Side-chain changes in a minibinder against HypC

The bacterial hydrogenase assembly protein HypC presented a mixed chemical problem. Its C-terminal helix offered aliphatic and aromatic side chains, while the surrounding surface was rich in carboxylates. A binder had to cover the nonpolar patch and also accommodate the charges around it. All structures and binding outcomes reported here came from computation, and none from experiment.

Target sequence: MCLAVPMTITNIEGRRAVAEARGVVTSVDISLMPDVKKGDRVIVHAGFIIEKLDEEAAREIDKVWDQFLEQLEKEESV

Starting minibinder, 85 residues: GGGSSASKKRRRRRIYIYLAALHILDLFKEMYRRARRRGDEEEAKKIKKRMVNFVKNFVEKFKKDDDDAELIEHLINKVNKFLNQ

In the starting model, binder helix 1 ran from salt bridges with target E51 and D54, past target V64 and W65, to target F68 and L72. Binder helix 2 added phenylalanines around target V64. Each round was compared with the parent, meaning the best design up to that point.

Round 1. R13E was predicted to boost binding greatly and became the parent. Binder R13, in helix 1, had formed a salt bridge with target D54 and touched A57. The glutamate lay against target L53, D54 and A57 and hydrogen-bonded to the D54 backbone, despite the nearby like charge. Binder K9, one turn away, gained a salt bridge with target D54 and a hydrogen bond to the K52 backbone, while binder F62 left target V64. An acid in this very basic stretch may have helped to position K9.

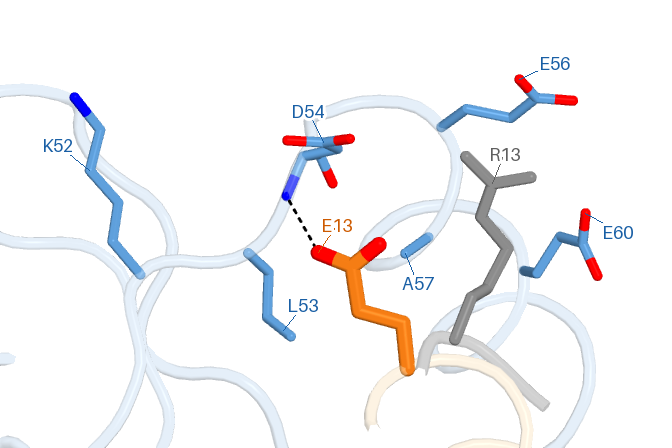
R13E near target K52, L53, D54 and A57, with the old side chain gray, the new one orange and target residues blue. Throughout, dashed lines are the polar contacts of just the one model drawn; the text follows the consensus of the predictions, so the two can differ.

Round 2. I24P gave a large predicted loss and was discarded. Binder I24, midway along helix 1, had nestled against target V64, W65 and F68, and the variant could not be placed reliably. Proline lacks the amide hydrogen that a helix needs, so it probably distorted the helix while also removing a central nonpolar side chain.

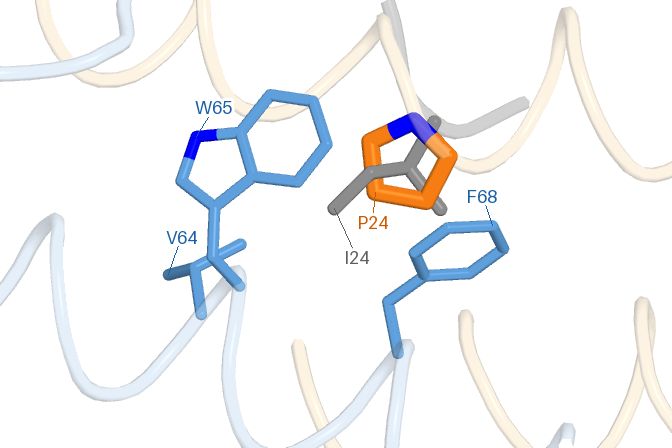
I24P overlaid on the parent's pose, with target V64, W65 and F68.

Round 3. R50K produced a predicted gain and was carried forward. Binder R50, in helix 2, had touched target Q71 and hydrogen-bonded to its backbone. Lysine kept these interactions, added a hydrogen bond to the target K74 backbone and reached E76, as did binder K49. Its compact ammonium group may have fitted the carbonyls at the end of the target helix better than a flat guanidinium group.

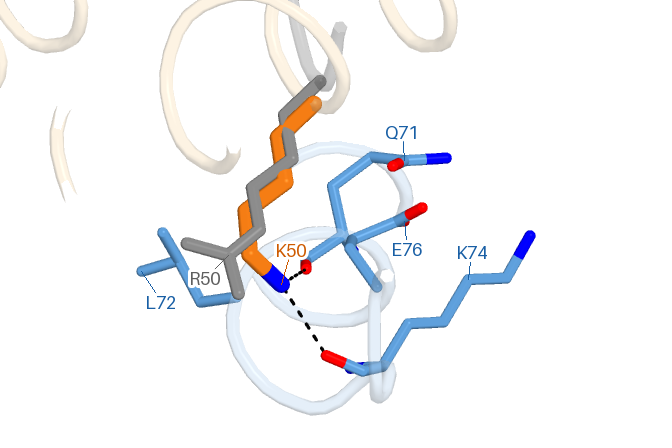
R50K beside target Q71, L72, K74 and E76.

Round 4. M31Q was predicted to diminish binding sharply, and the parent stood. Binder M31, in helix 1, had rested on target L72, whereas glutamine found no lasting partner. Binder K46 and K49 also left target E76, and binder K50 lost its bond to the Q71 backbone. A polar amide was probably a poor cover for leucine, loosening this end of the interface.

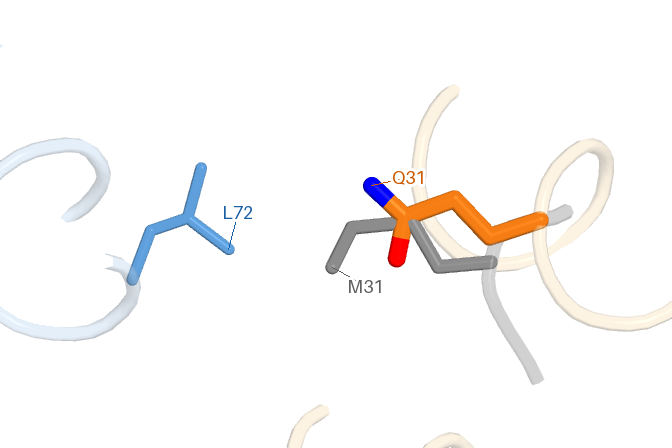
M31Q with target L72.

Round 5. L27I left predicted binding essentially unchanged and was not adopted. Both isomers at this helix 1 position lay against target W65 and F68, suggesting that the rings tolerated either branching pattern. Binder K49 lost touch with target E76 at no evident cost.

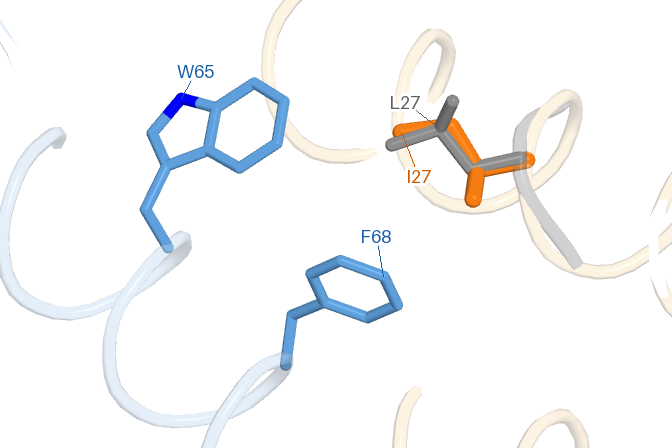
L27I next to target W65 and F68.

Round 6. F28Y led to a predicted loss and was dropped. The binder's helix 1 ring met target F68 both before and after the change, but binder K50 lost target E76 and the K74 backbone, and binder K49 also left E76. The added hydroxyl may have been awkward in nonpolar surroundings, although the ring's own contacts did not explain the result.

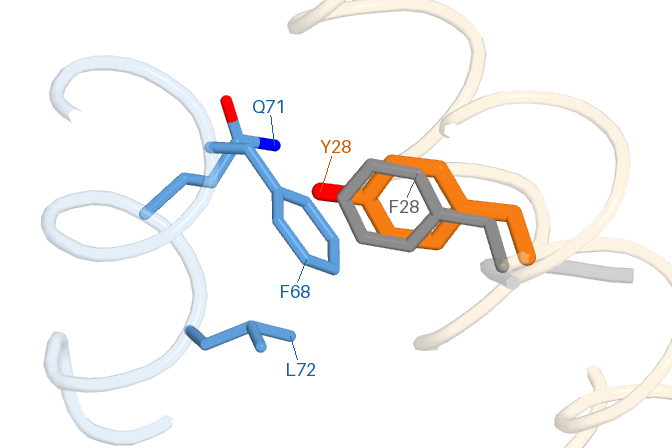
F28Y among target F68, Q71 and L72.

Round 7. E42D made no appreciable difference to predicted binding, so the parent was retained. Binder E42, in helix 2, had only grazed V78, the target's last residue. The shorter aspartate sat against it more fully, but this peripheral contact apparently mattered little.

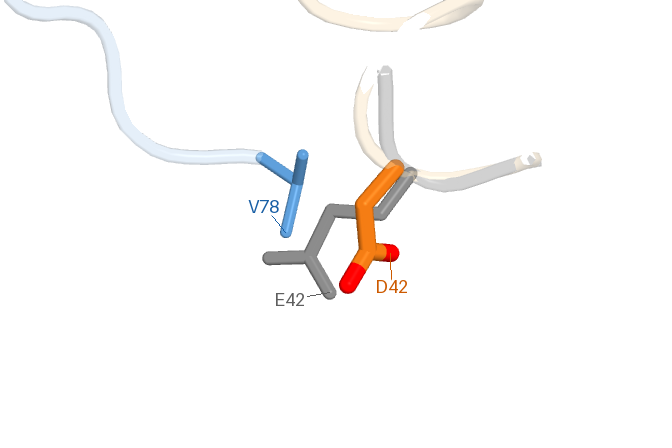
E42D near target V78.

Round 8. K9N was predicted to diminish binding and was set aside. Binder K9 had linked helix 1 to the target K52 backbone and the D54 carboxylate. Asparagine, shorter and neutral, held neither. Binder E13 also lay less closely against target D54, and the salt bridge from binder K64 to target E56 disappeared. The lysine's reach and charge both seemed useful here.

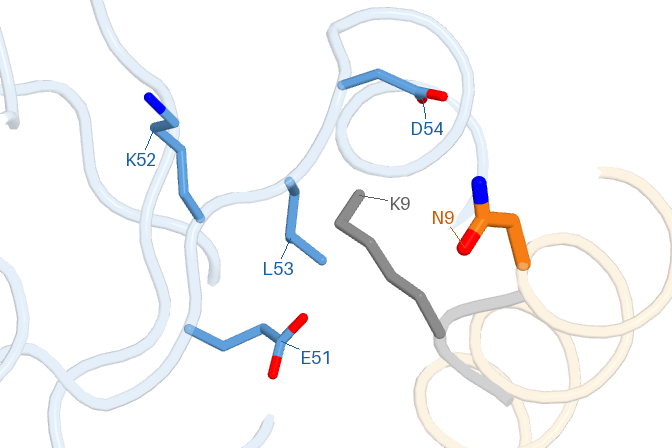
K9N alongside target E51, K52, L53 and D54.

Round 9. I17W brought a large predicted loss and was not kept. Binder I17, in helix 1, had fitted against target E60 and I61. With tryptophan, no dependable arrangement of the complex emerged. The indole was probably too bulky for the space between the two helices.

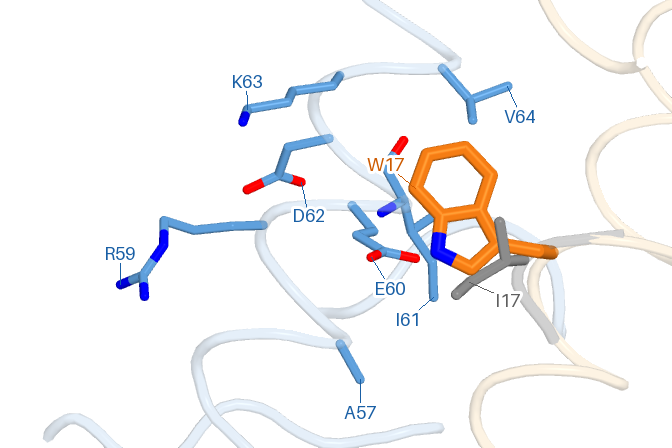
I17W overlaid on the parent's pose, with target A57, E60, I61 and V64.

Round 10. M31P was predicted to diminish binding greatly, leaving the parent in place. Like glutamine, proline failed to maintain the contact with target L72. Binder L27 also left target W65, and binder K46 and K49 left E76; new contacts elsewhere, including binder A20 with target V64, did not compensate. Both replacements pointed to a need for a long nonpolar side chain, and proline may also have strained helix 1.

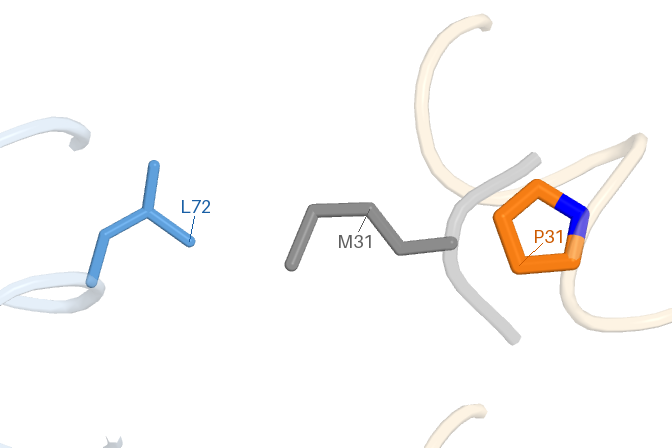
M31P with target L72.

Round 11. G3P/I17L yielded a predicted gain, and the pair entered the parent. Binder position 3, in the N-terminal loop, had no persistent target contact as either residue. Binder L17 kept the isoleucine's contacts with target E60 and I61 and extended to V64. Binder F62 returned to target V64, and binder K50 gained a hydrogen bond to the L72 backbone. Leucine plausibly filled the space without tryptophan's bulk, but neither change was tested alone, so credit could not be assigned.

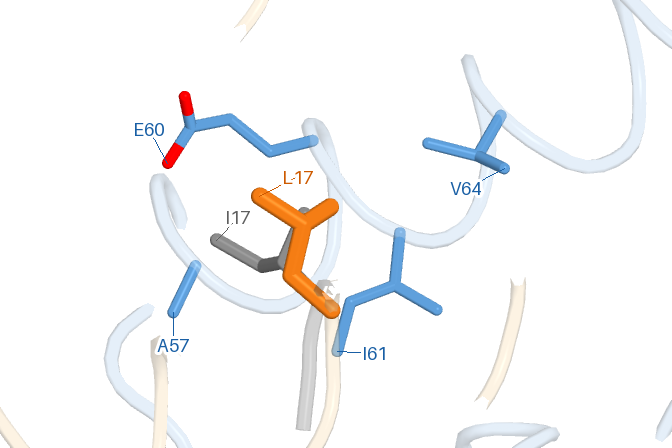
I17L beside target A57, E60, I61 and V64.

Round 12. E13K/H23Q resulted in a predicted loss and was rejected. Binder K13 exchanged the glutamate's contacts with target L53, D54 and A57 for a hydrogen bond to the K52 backbone. Binder K9 lost target K52 and D54, and binder R14 lost its salt bridge with target E60. Further along helix 1, binder Q23 kept the histidine's contacts with target C2 and W65, spread over M1, L3 and A4, and hydrogen-bonded to the C2 and A4 backbones. The losses around position 13 appeared to outweigh these additions.

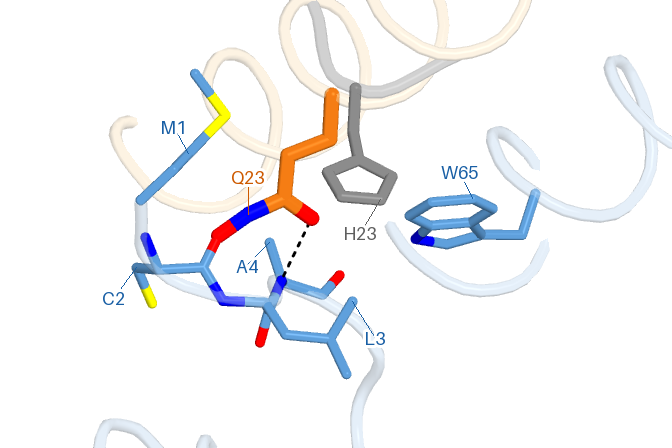
H23Q with target M1, C2, L3, A4 and W65.

Round 13. I24P, made on the updated parent, was again predicted to diminish binding severely and was discarded. Binder I24 had still bridged target V64, W65 and F68, and the proline variant had no trustworthy placement. The improvements accumulated elsewhere evidently could not offset a likely kink in helix 1.

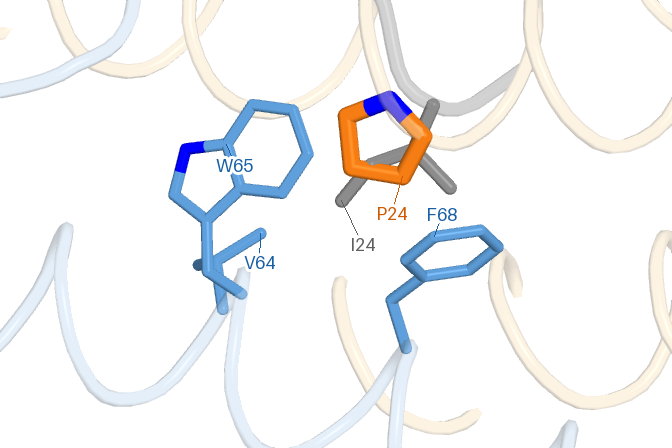
I24P superimposed on the parent's pose, with target V64, W65 and F68.

Round 14. K61E was about neutral for predicted binding and was not carried forward. Binder K61, in helix 2, had only brushed target Q67, whereas glutamate hydrogen-bonded to it. An exposed hydrogen bond competes with water, which may explain why this one added nothing evident.

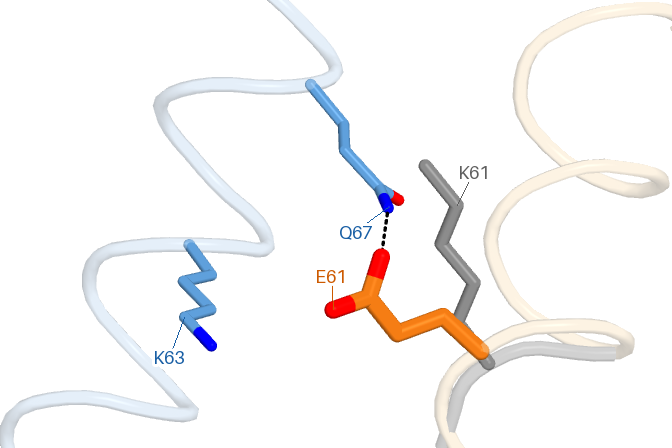
K61E near target K63 and Q67.

Round 15. E13H/H23I was predicted to diminish binding, and the parent remained. Binder H13 kept target L53 and A57 but left D54 and hydrogen-bonded to E51, while binder Y16 lost its own hydrogen bond to that residue. Binder K9 again lost target K52 and D54. Binder I23 retained target W65 but not C2. Either change, or both, could have caused the loss.

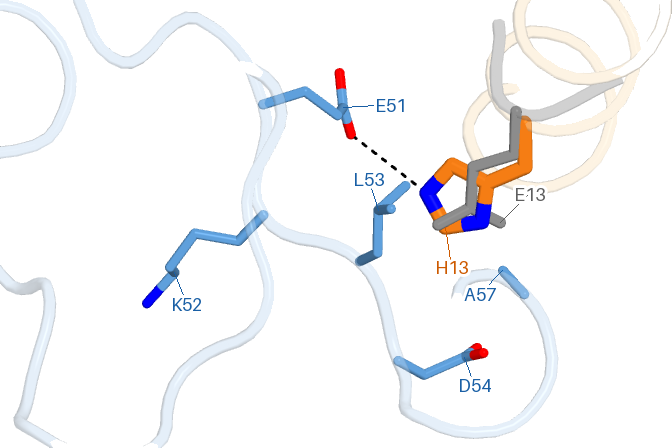
E13H among target E51, K52, L53, D54 and A57.

Round 16. E13K on its own gave a large predicted loss and was dropped. Of the glutamate's partners, lysine retained only target A57. Binder K9 lost target K52 and D54, and binder R14 lost target E60. Arginine, histidine and lysine at position 13 had all coincided with a disengaged K9, supporting the inference that glutamate organized its basic neighbor. The milder loss in round 12, on the same parent, suggested that H23Q had partly compensated.

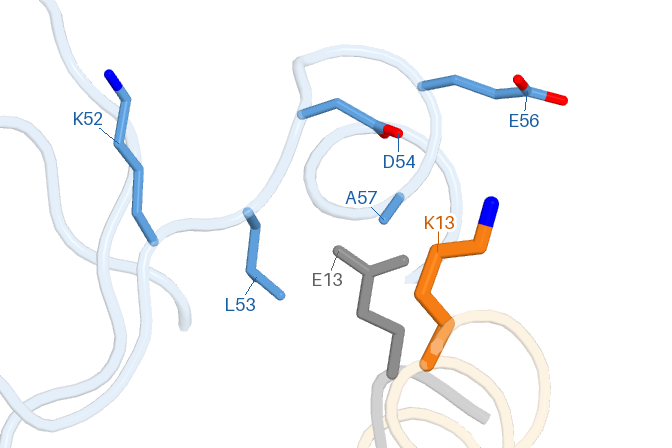
E13K beside target K52, L53, D54, E56 and A57.

Round 17. I24P/I76V produced a large predicted loss and was not adopted. Binder I76, in helix 3, had made no sustained target contact, whereas binder I24 had lain against target V64, W65 and F68. The variant's position on the target was uncertain. Proline alone had already done this on the same parent, so the effect of I76V could not be judged.

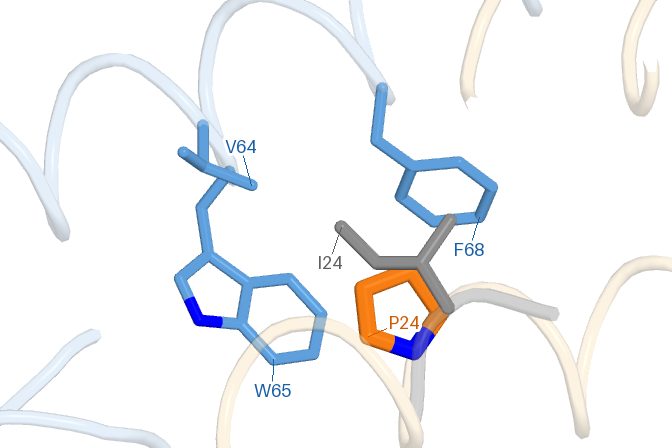
I24P overlaid on the parent's pose, near target V64, W65 and F68.

Round 18. A20R was predicted to diminish binding drastically and was rejected. Binder A20, in helix 1, had tucked its methyl group against target A4 and W65. The arginine variant yielded no credible complex, probably because this close approach left no room for a long, charged side chain.

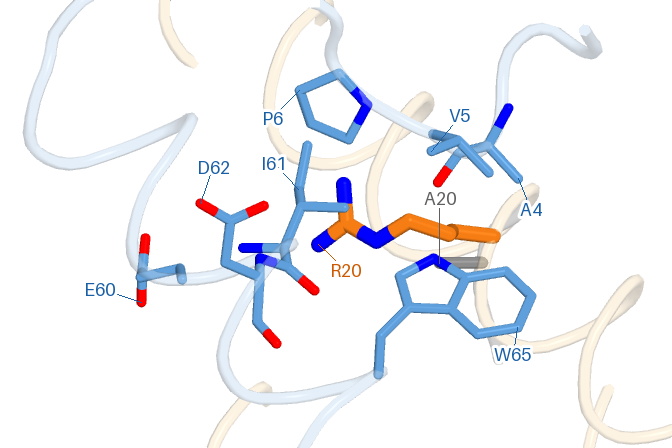
A20R overlaid on the parent's pose, with target A4, V5, P6, I61 and W65.

The best design overall was the parent from round 11, carrying G3P/R13E/I17L/R50K. It showed a large predicted gain over the start, and its interface was modelled with confidence.

Final sequence: GGPSSASKKRRRERIYLYLAALHILDLFKEMYRRARRRGDEEEAKKIKKKMVNFVKNFVEKFKKDDDDAELIEHLINKVNKFLNQ

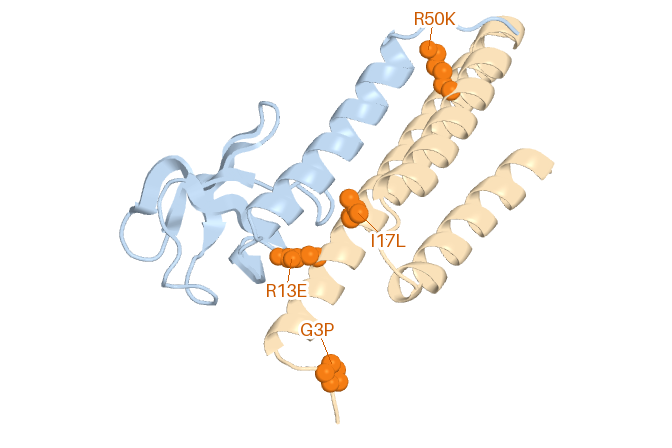
The final complex, with the target pale blue, the binder pale orange and side chains that differ from the start as orange spheres.

The predictions favored an unbroken helix 1 with a closely fitted nonpolar face. On the binder, this meant a small residue at 20 against target A4 and W65, a medium aliphatic one at 17 against target I61, and isoleucine at 24 against target V64, W65 and F68. Position 27 accepted leucine or isoleucine, phenylalanine was preferred to tyrosine at 28, and methionine suited 31, opposite target L72. Binder Y16, F54 and F58 also lined the interface but were never varied.

At the polar ends, the predictions favored binder K9 and E13 together beside target K52 to D54, and binder K50 against the backbone of target Q71, L72 and K74. Binder positions 42 and 61 were indifferent to the changes tried, and glutamine at 23 remained a possibility untested on its own. The models argued against proline at 24 or 31, bulk at 17 or 20, a polar amide at 31 and a short neutral residue at 9. They also disfavored a positive charge at 13, even with target D54 close by.